# Minibinder variants against an alphaproteobacterial Holliday junction resolvase

Target, a Holliday junction resolvase from Alphaproteobacteria (possibly a single domain): MKVSSAKAKGRKLQQAVRDTILDAFPDLEPDDCRSCAMGSNGEDIQLSPAAARAFPFSVECKARAGIALVYDALGQAKTHSKRTPIAVIKADRKRPLVVIDLDDFMKLVK

Starting minibinder, 82 residues: SEEARLAALMVKFEGAIDARNLDHALHRLRRFAQFPLTEEEFLPLAERTARLAREQGDEDGVDKVRDAIRMYRRKREEDARQ

Here is the predicted structure of the unmutated complex.
Amino acid sequence: MKVSSAKAKGRKLQQAVRDTILDAFPDLEPDDCRSCAMGSNGEDIQLSPAAARAFPFSVECKARAGIALVYDALGQAKTHSKRTPIAVIKADRKRPLVVIDLDDFMKLVK
Amino acid sequence: SEEARLAALMVKFEGAIDARNLDHALHRLRRFAQFPLTEEEFLPLAERTARLAREQGDEDGVDKVRDAIRMYRRKREEDARQ
């Protein structure tokens, strides 16, 4: 039995994000931060009240091919200086968005 | 103290193994990887976790044990440079 490649990638990303959060906040327990169960309609990362106080964010995980432009922009930002790199991206009629490496983001918020 | 934190972690790890809770055991293993354990102290913990994963047929769990071992060794190398 083979699991869908897209579904497996999404599950693995959710688990990696969960692990990153738990690693950053040593006082949290595994049940304070859960990845979405298969087929669940909830948030990708489910936080207990304690976890939400420590890490007050709603998380959506997307693992997709074809987002190379965003990574190219971030890679170029890394060449400008030793400061934490960010990319700013914008679609027409949309507010600008910030993109940052997950590990760099966690350093800022923990 | 570090000793007290390690002892508490061991109790939680043993509890996860006894309860056959792979998710919790893997979490505790990642915590152990942050401590300055020798390989003779760390690898048996990893093997106990991997055995639980294998007994449950959880191939992703076995991969996560390998990841924890890599994290442990990377941390040891970083600490040795300082």

The site on the target comprised a helix face (Gln15, Arg18, Asp19, Leu22, Asp23), a loop (Phe25, Pro26, Leu28, Glu29), a short helical stretch (Pro30, Asp31) and a strand (Cys33, Arg34). The starting binder met it mainly through helix 2, with further contacts from helices 1 and 4. All structures and binding effects were computed, not measured. Each variant was built on the current lead, initially the starting design, and all mutations were in the binder.

1. V11G replaced a helix 1 valine that had no steady contact with the target. Next to the starting design, the variant was predicted to bind worse. It could not be placed confidently on the target, perhaps because glycine destabilized the helix.

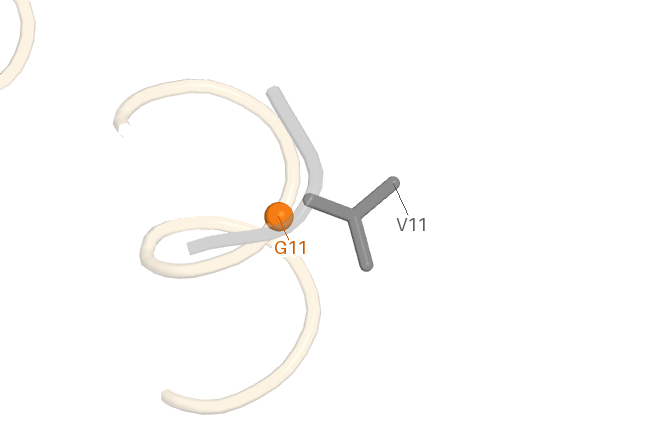
V11G, with the old side chain gray and the new residue orange; target residues, blue in close-ups, are too distant to be drawn here. Each close-up shows one of several predicted models, with close polar atoms joined by dashes; the discussion ignores those that don't recur across predictions.

2. D23W/R30Y/D60N/K64A changed helices 2 and 4. Binder Asp23, Arg30 and Asp60 had formed salt bridges with target Arg18, Asp23 and Arg11, respectively. Arg30 had also rested against target Asp19, and Lys64 had hydrogen-bonded to target Gln15. Our model suggested that the set severely hindered recognition. No reliable complex emerged. Losing so many polar pairings may have been responsible, but no single mutation could be blamed.

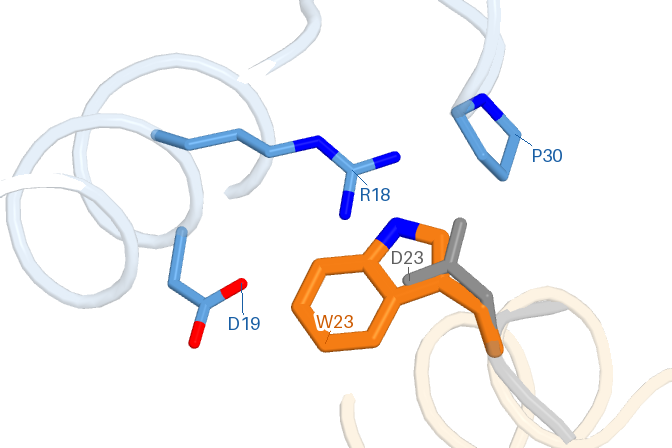
D23W, with the variant laid onto the earlier design's pose, beside target Arg18, Asp19 and Pro30.

3. Q34L replaced a helix 2 glutamine with no lasting target contact. The predicted outcome for engagement of the target was a loss. The binding mode became uncertain, and the contacts offered no explanation.

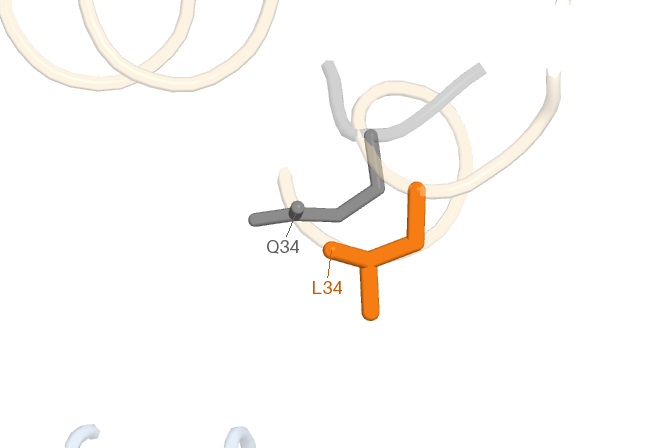
Q34L, with no target residue near enough to be drawn.

4. H27V/Q34L/D67K/E77A altered helices 2 and 4. Of the old residues, only His27 had steady contacts, lying against target Leu22 and Pro30. Introduced into the starting design, the set produced a predicted gain in binding, and the variant became the current lead. Val27 kept both contacts, Leu34 met target Pro26, and Lys67 and Ala77 found no steady partners. Binder Arg28 and Arg30 gained packing against target Pro30 and Asp23, respectively. A better nonpolar fit plausibly helped, though Q34L alone had been unfavorable and the credit could not be assigned.

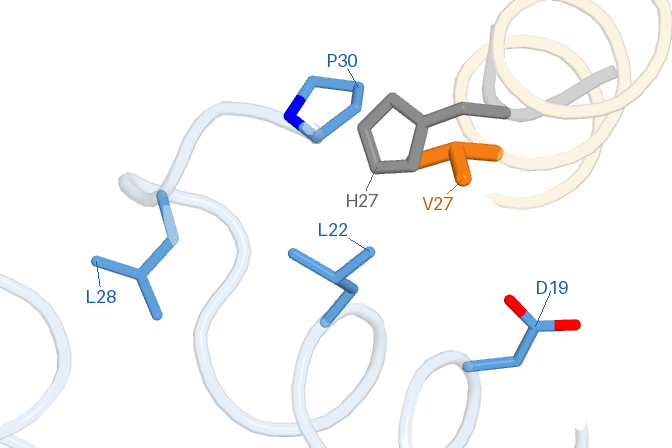
H27V beside target Asp19, Leu22, Leu28 and Pro30.

5. V27N/R28K/R31I/M71H centered on helix 2. Val27 had touched target Leu22 and Pro30, and Arg28 target Glu29 and Pro30. Arg31 had hydrogen-bonded to the target backbone at Leu22, Pro26 and Leu28 while resting on Pro26. Met71, in helix 4, had grazed target Asp23. Next to the current lead, the variant was predicted to bind far worse. It had no dependable pose, possibly because isoleucine cannot supply those hydrogen bonds and asparagine suits a nonpolar patch poorly.

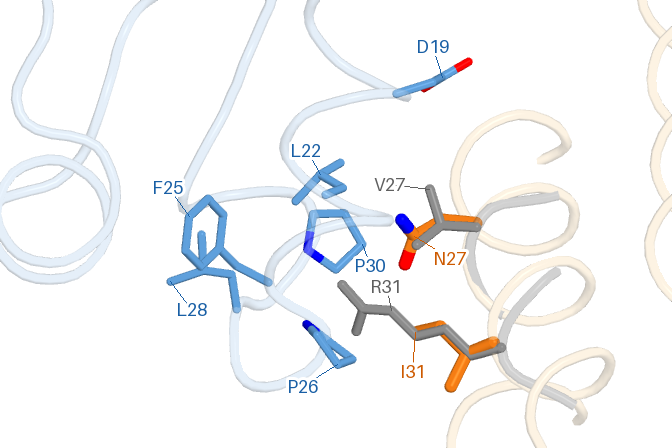
R31I and V27N, laid onto the earlier pose, with target Asp19, Leu22, Phe25, Pro26, Leu28 and Pro30.

6. L34K replaced the helix 2 leucine lying against target Pro26. Our model suggested that it hindered recognition. Lys34 still reached the proline, but a charged, flexible side chain was probably a poorer partner for that nonpolar ring.

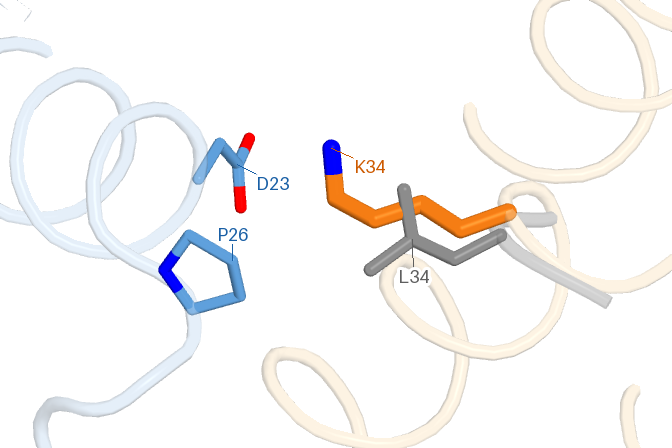
L34K beside target Asp23 and Pro26.

7. R31W exchanged the helix 2 arginine that bonded to the backbone of target Leu22, Pro26 and Leu28. The computed outcome for engagement was a large loss. The model found no convincing placement. Arginine can donate hydrogen bonds to several carbonyls at once, an arrangement that the bulky indole, with its single donor, presumably could not reproduce.

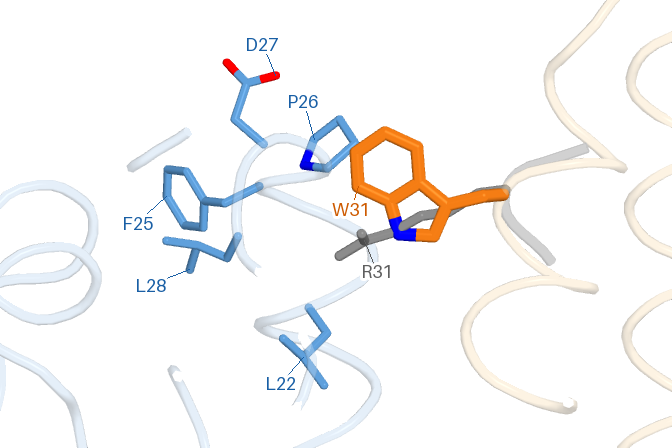
R31W, laid onto the earlier pose, with target Leu22, Phe25, Pro26, Asp27 and Leu28.

8. R28Y replaced a helix 2 arginine that formed a salt bridge with target Glu29 and leaned on Pro30. Introduced into the current lead, it produced a predicted gain in binding and was carried forward. Tyr28 hydrogen-bonded to Glu29 and kept the proline contact. Binder Lys12 also gained packing against Glu29, and binder His24 a hydrogen bond to target Asp31. The ring likely fitted the proline well while preserving a polar link.

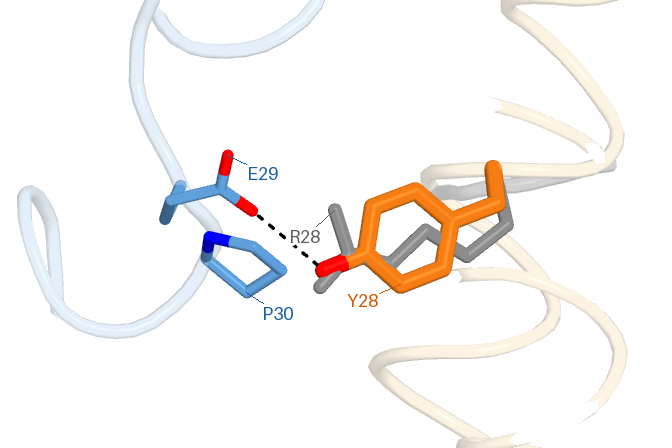
R28Y beside target Glu29 and Pro30.

9. Y28W/R30Y/R31V/K64S changed helices 2 and 4. Tyr28 had contacted target Glu29 and Pro30, Arg30 target Asp19 and Asp23, and Arg31 the target backbone. Lys64 had bonded to target Gln15 while lying near the similarly charged Arg18. The variant was predicted to bind far worse than the current lead. No trustworthy pose was found. Removing both arginines was a plausible cause, although their effects were not isolated.

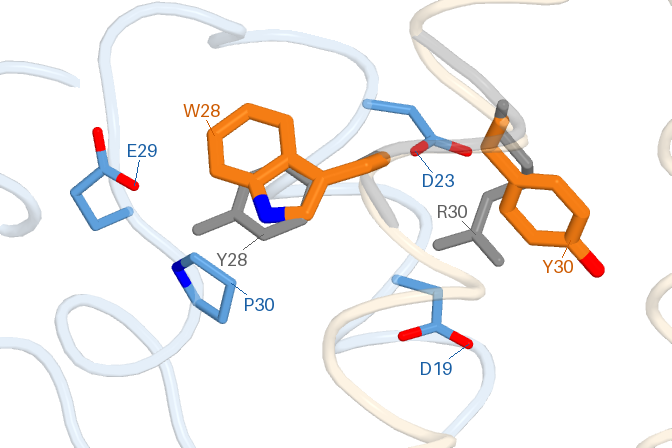
R30Y and Y28W, laid onto the earlier pose, with target Asp19, Asp23, Glu29 and Pro30.

10. A8K/R31K/L34K/M71L spanned helices 1, 2 and 4. Ala8 had lacked a steady partner, Arg31 had held the target backbone, Leu34 had touched target Pro26, and Met71 had brushed target Asp23. Our model suggested that the set greatly hindered recognition. Lys31 kept backbone bonds to target Pro26 and Leu28 but lost the Leu22 bond and the proline packing. Lys34 bonded to the backbone of target Asp23, binder Asp60 paired with target Lys12, and Lys8 and Leu71 made no stable contacts. The new links apparently did not offset the looser hold around Pro26.

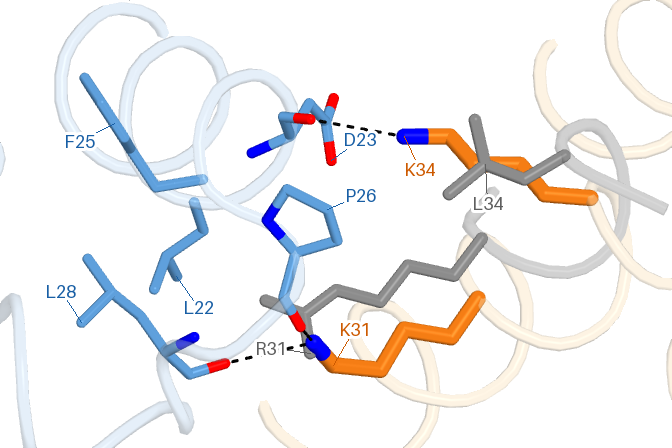
R31K and L34K beside target Leu22, Asp23, Phe25, Pro26 and Leu28.

11. K12N replaced the helix 1 lysine that lay against target Glu29 and formed a salt bridge with it. The predicted outcome for engagement was a loss. Asn12 made no persistent contact, probably because it lacked both the reach and the charge.

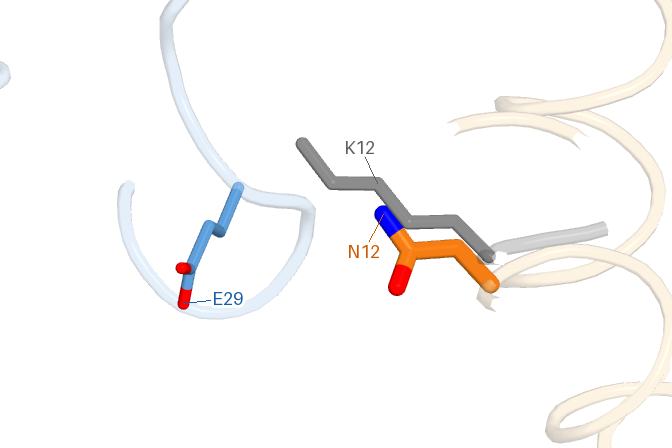
K12N beside target Glu29.

12. D23W replaced the helix 2 aspartate paired with target Arg18. Introduced into the current lead, it produced a computed gain in binding and was retained. Trp23 packed against target Arg18, Leu22 and Pro30 and hydrogen-bonded to Asp19. This broad contact likely outweighed an exposed salt bridge. The same mutation had been part of variant 2, where its companions or the earlier background may have masked the benefit.

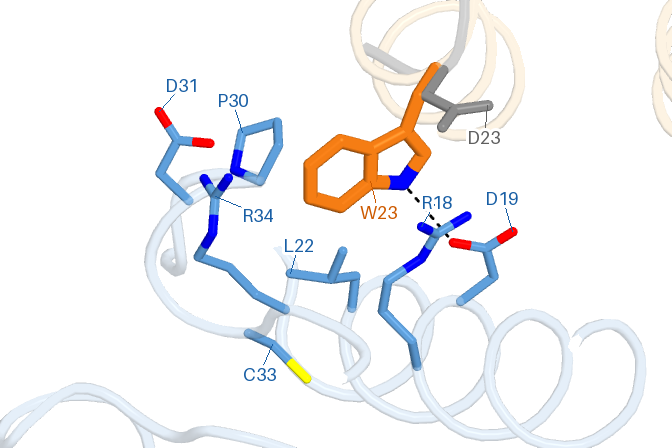
D23W beside target Arg18, Asp19, Leu22, Pro30, Asp31, Cys33 and Arg34.

13. A4E/W23D/R31H/D58S replaced the broadly packed Trp23 and the backbone-binding Arg31, along with Ala4 in helix 1 and Asp58 in a loop, neither steadily touching the target. Next to the current lead, the variant was predicted to bind far worse. Binder Asp23 had no stable partner, nor did Glu4 or Ser58. His31 touched target Pro26 but bonded only to the Leu22 backbone. The changes at positions 23 and 31 probably both contributed.

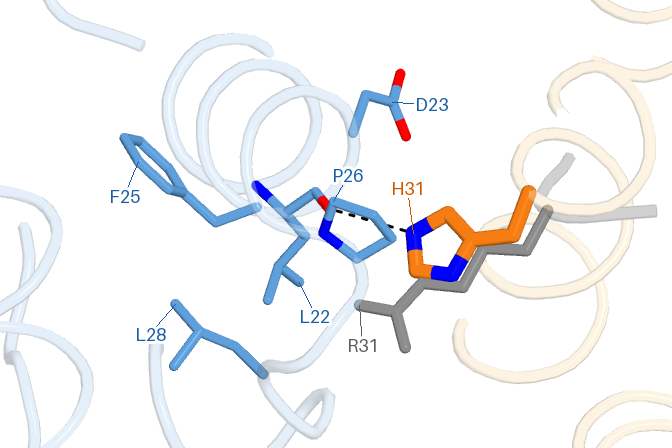
R31H beside target Leu22, Asp23, Phe25, Pro26 and Leu28.

14. R30N replaced the helix 2 arginine that packed against target Asp19 and Asp23 and formed salt bridges with both. Our model suggested that it strongly hindered recognition. Asn30 merely touched Asp23, and binder His24 lost its bond to target Asp31. This acidic face seemed to need a long, positively charged side chain.

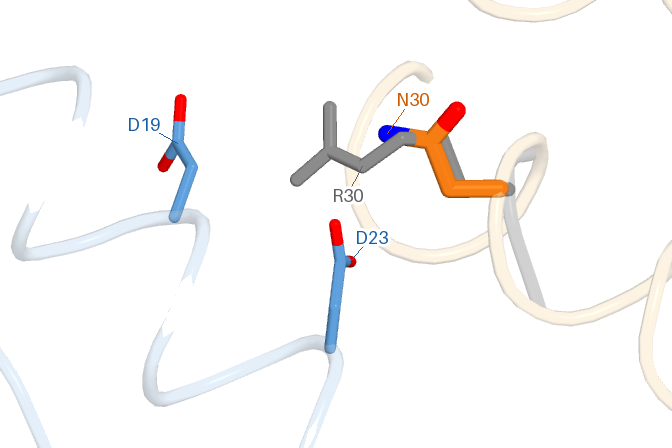
R30N beside target Asp19 and Asp23.

15. Y28K exchanged the helix 2 tyrosine that bonded to target Glu29 and rested on Pro30. The modelled outcome for engagement was a loss. Lys28 formed a salt bridge with Glu29, but the proline contact disappeared, as did the bond from binder His24 to target Asp31. As in variant 8, a well-placed ring appeared to be worth more than a charge pair.

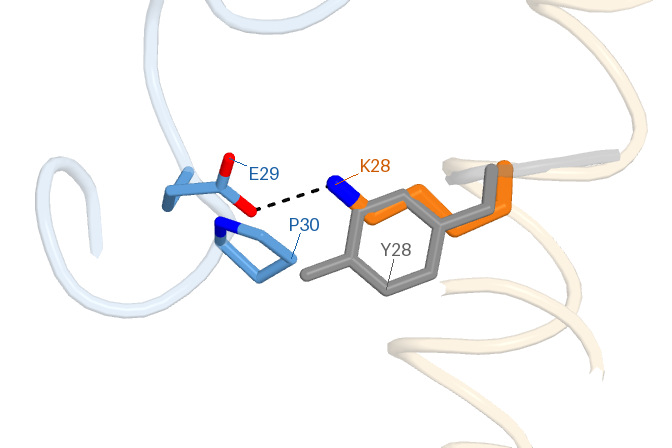
Y28K beside target Glu29 and Pro30.

16. A19E/W23D/P44R/K67T placed one mutation in each helix. Only Trp23 had steadily engaged the target, at Arg18, Asp19, Leu22 and Pro30. Introduced into the current lead, the set produced a predicted loss in binding. Binder Asp23 recovered its salt bridge with target Arg18, and the other new residues made no lasting contacts. Loss of the tryptophan's packing was the likeliest cause, consistent with variant 12.

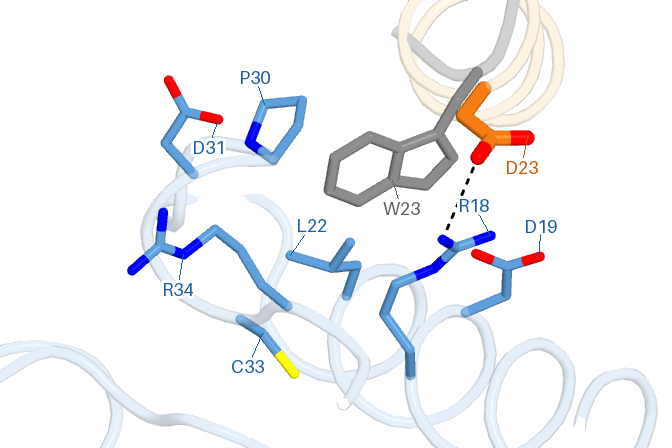
W23D beside target Arg18, Asp19, Leu22, Pro30, Asp31, Cys33 and Arg34.

17. K12Y put an aromatic ring in place of the helix 1 lysine paired with target Glu29. Next to the current lead, the variant was predicted to bind far worse. Tyr12 only grazed Glu29. The missing charge probably mattered again, though the contacts did not explain why tyrosine cost more than asparagine.

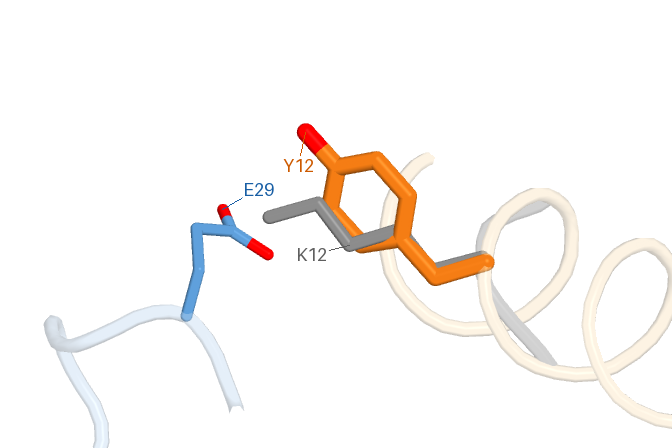
K12Y beside target Glu29.

18. M71L replaced the helix 4 methionine that lightly touched target Asp23. Our model suggested that it hindered recognition. Leu71 had no steady contact, binder Leu34 lost its packing against target Pro26, and binder Trp23 gained contact with target Met38. The branched side chain may have shifted how the binder sat.

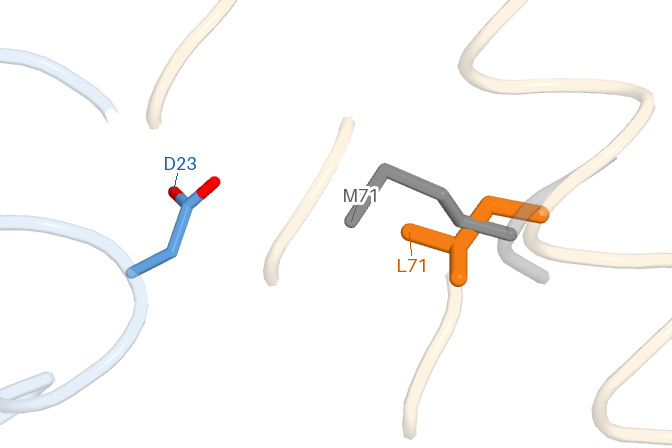
M71L beside target Asp23.

The best design overall was variant 12, which carried D23W/H27V/R28Y/Q34L/D67K/E77A. It was predicted to bind far better than the starting design, with a confidently modelled interface.

Final sequence: SEEARLAALMVKFEGAIDARNLWHALVYLRRFALFPLTEEEFLPLAERTARLAREQGDEDGVDKVRKAIRMYRRKRAEDARQ

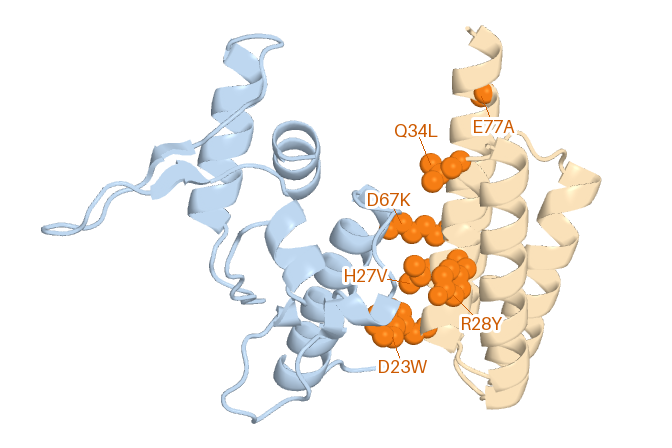
The final complex, with the target pale blue, the binder pale orange and side chains that differ from the start as orange spheres.

The predictions favored a binder whose helix 2 combined charged anchors with nonpolar packing. Arg31 held the target backbone at Leu22, Pro26 and Leu28, and Arg30 paired with target Asp19 and Asp23. Every variant that replaced either arginine fared far worse. From helix 1, Lys12 supplied a long, positive partner for target Glu29.

Around the target's Leu22 and Pro30, the predictions favored a large aromatic at binder position 23, a small nonpolar residue at 27 (tested only in combination), and tyrosine at 28, which could both pack and hydrogen-bond. Binder His24, never mutated, touched target Pro30 and bonded to Asp31. Leucine at 34 suited target Pro26 better than lysine, though it was unfavorable when added alone to the starting design. The changes to avoid were removing the positive anchors, trading the aromatic contacts for salt bridges, and assuming that peripheral positions were free to vary, since both V11G and M71L weakened predicted binding.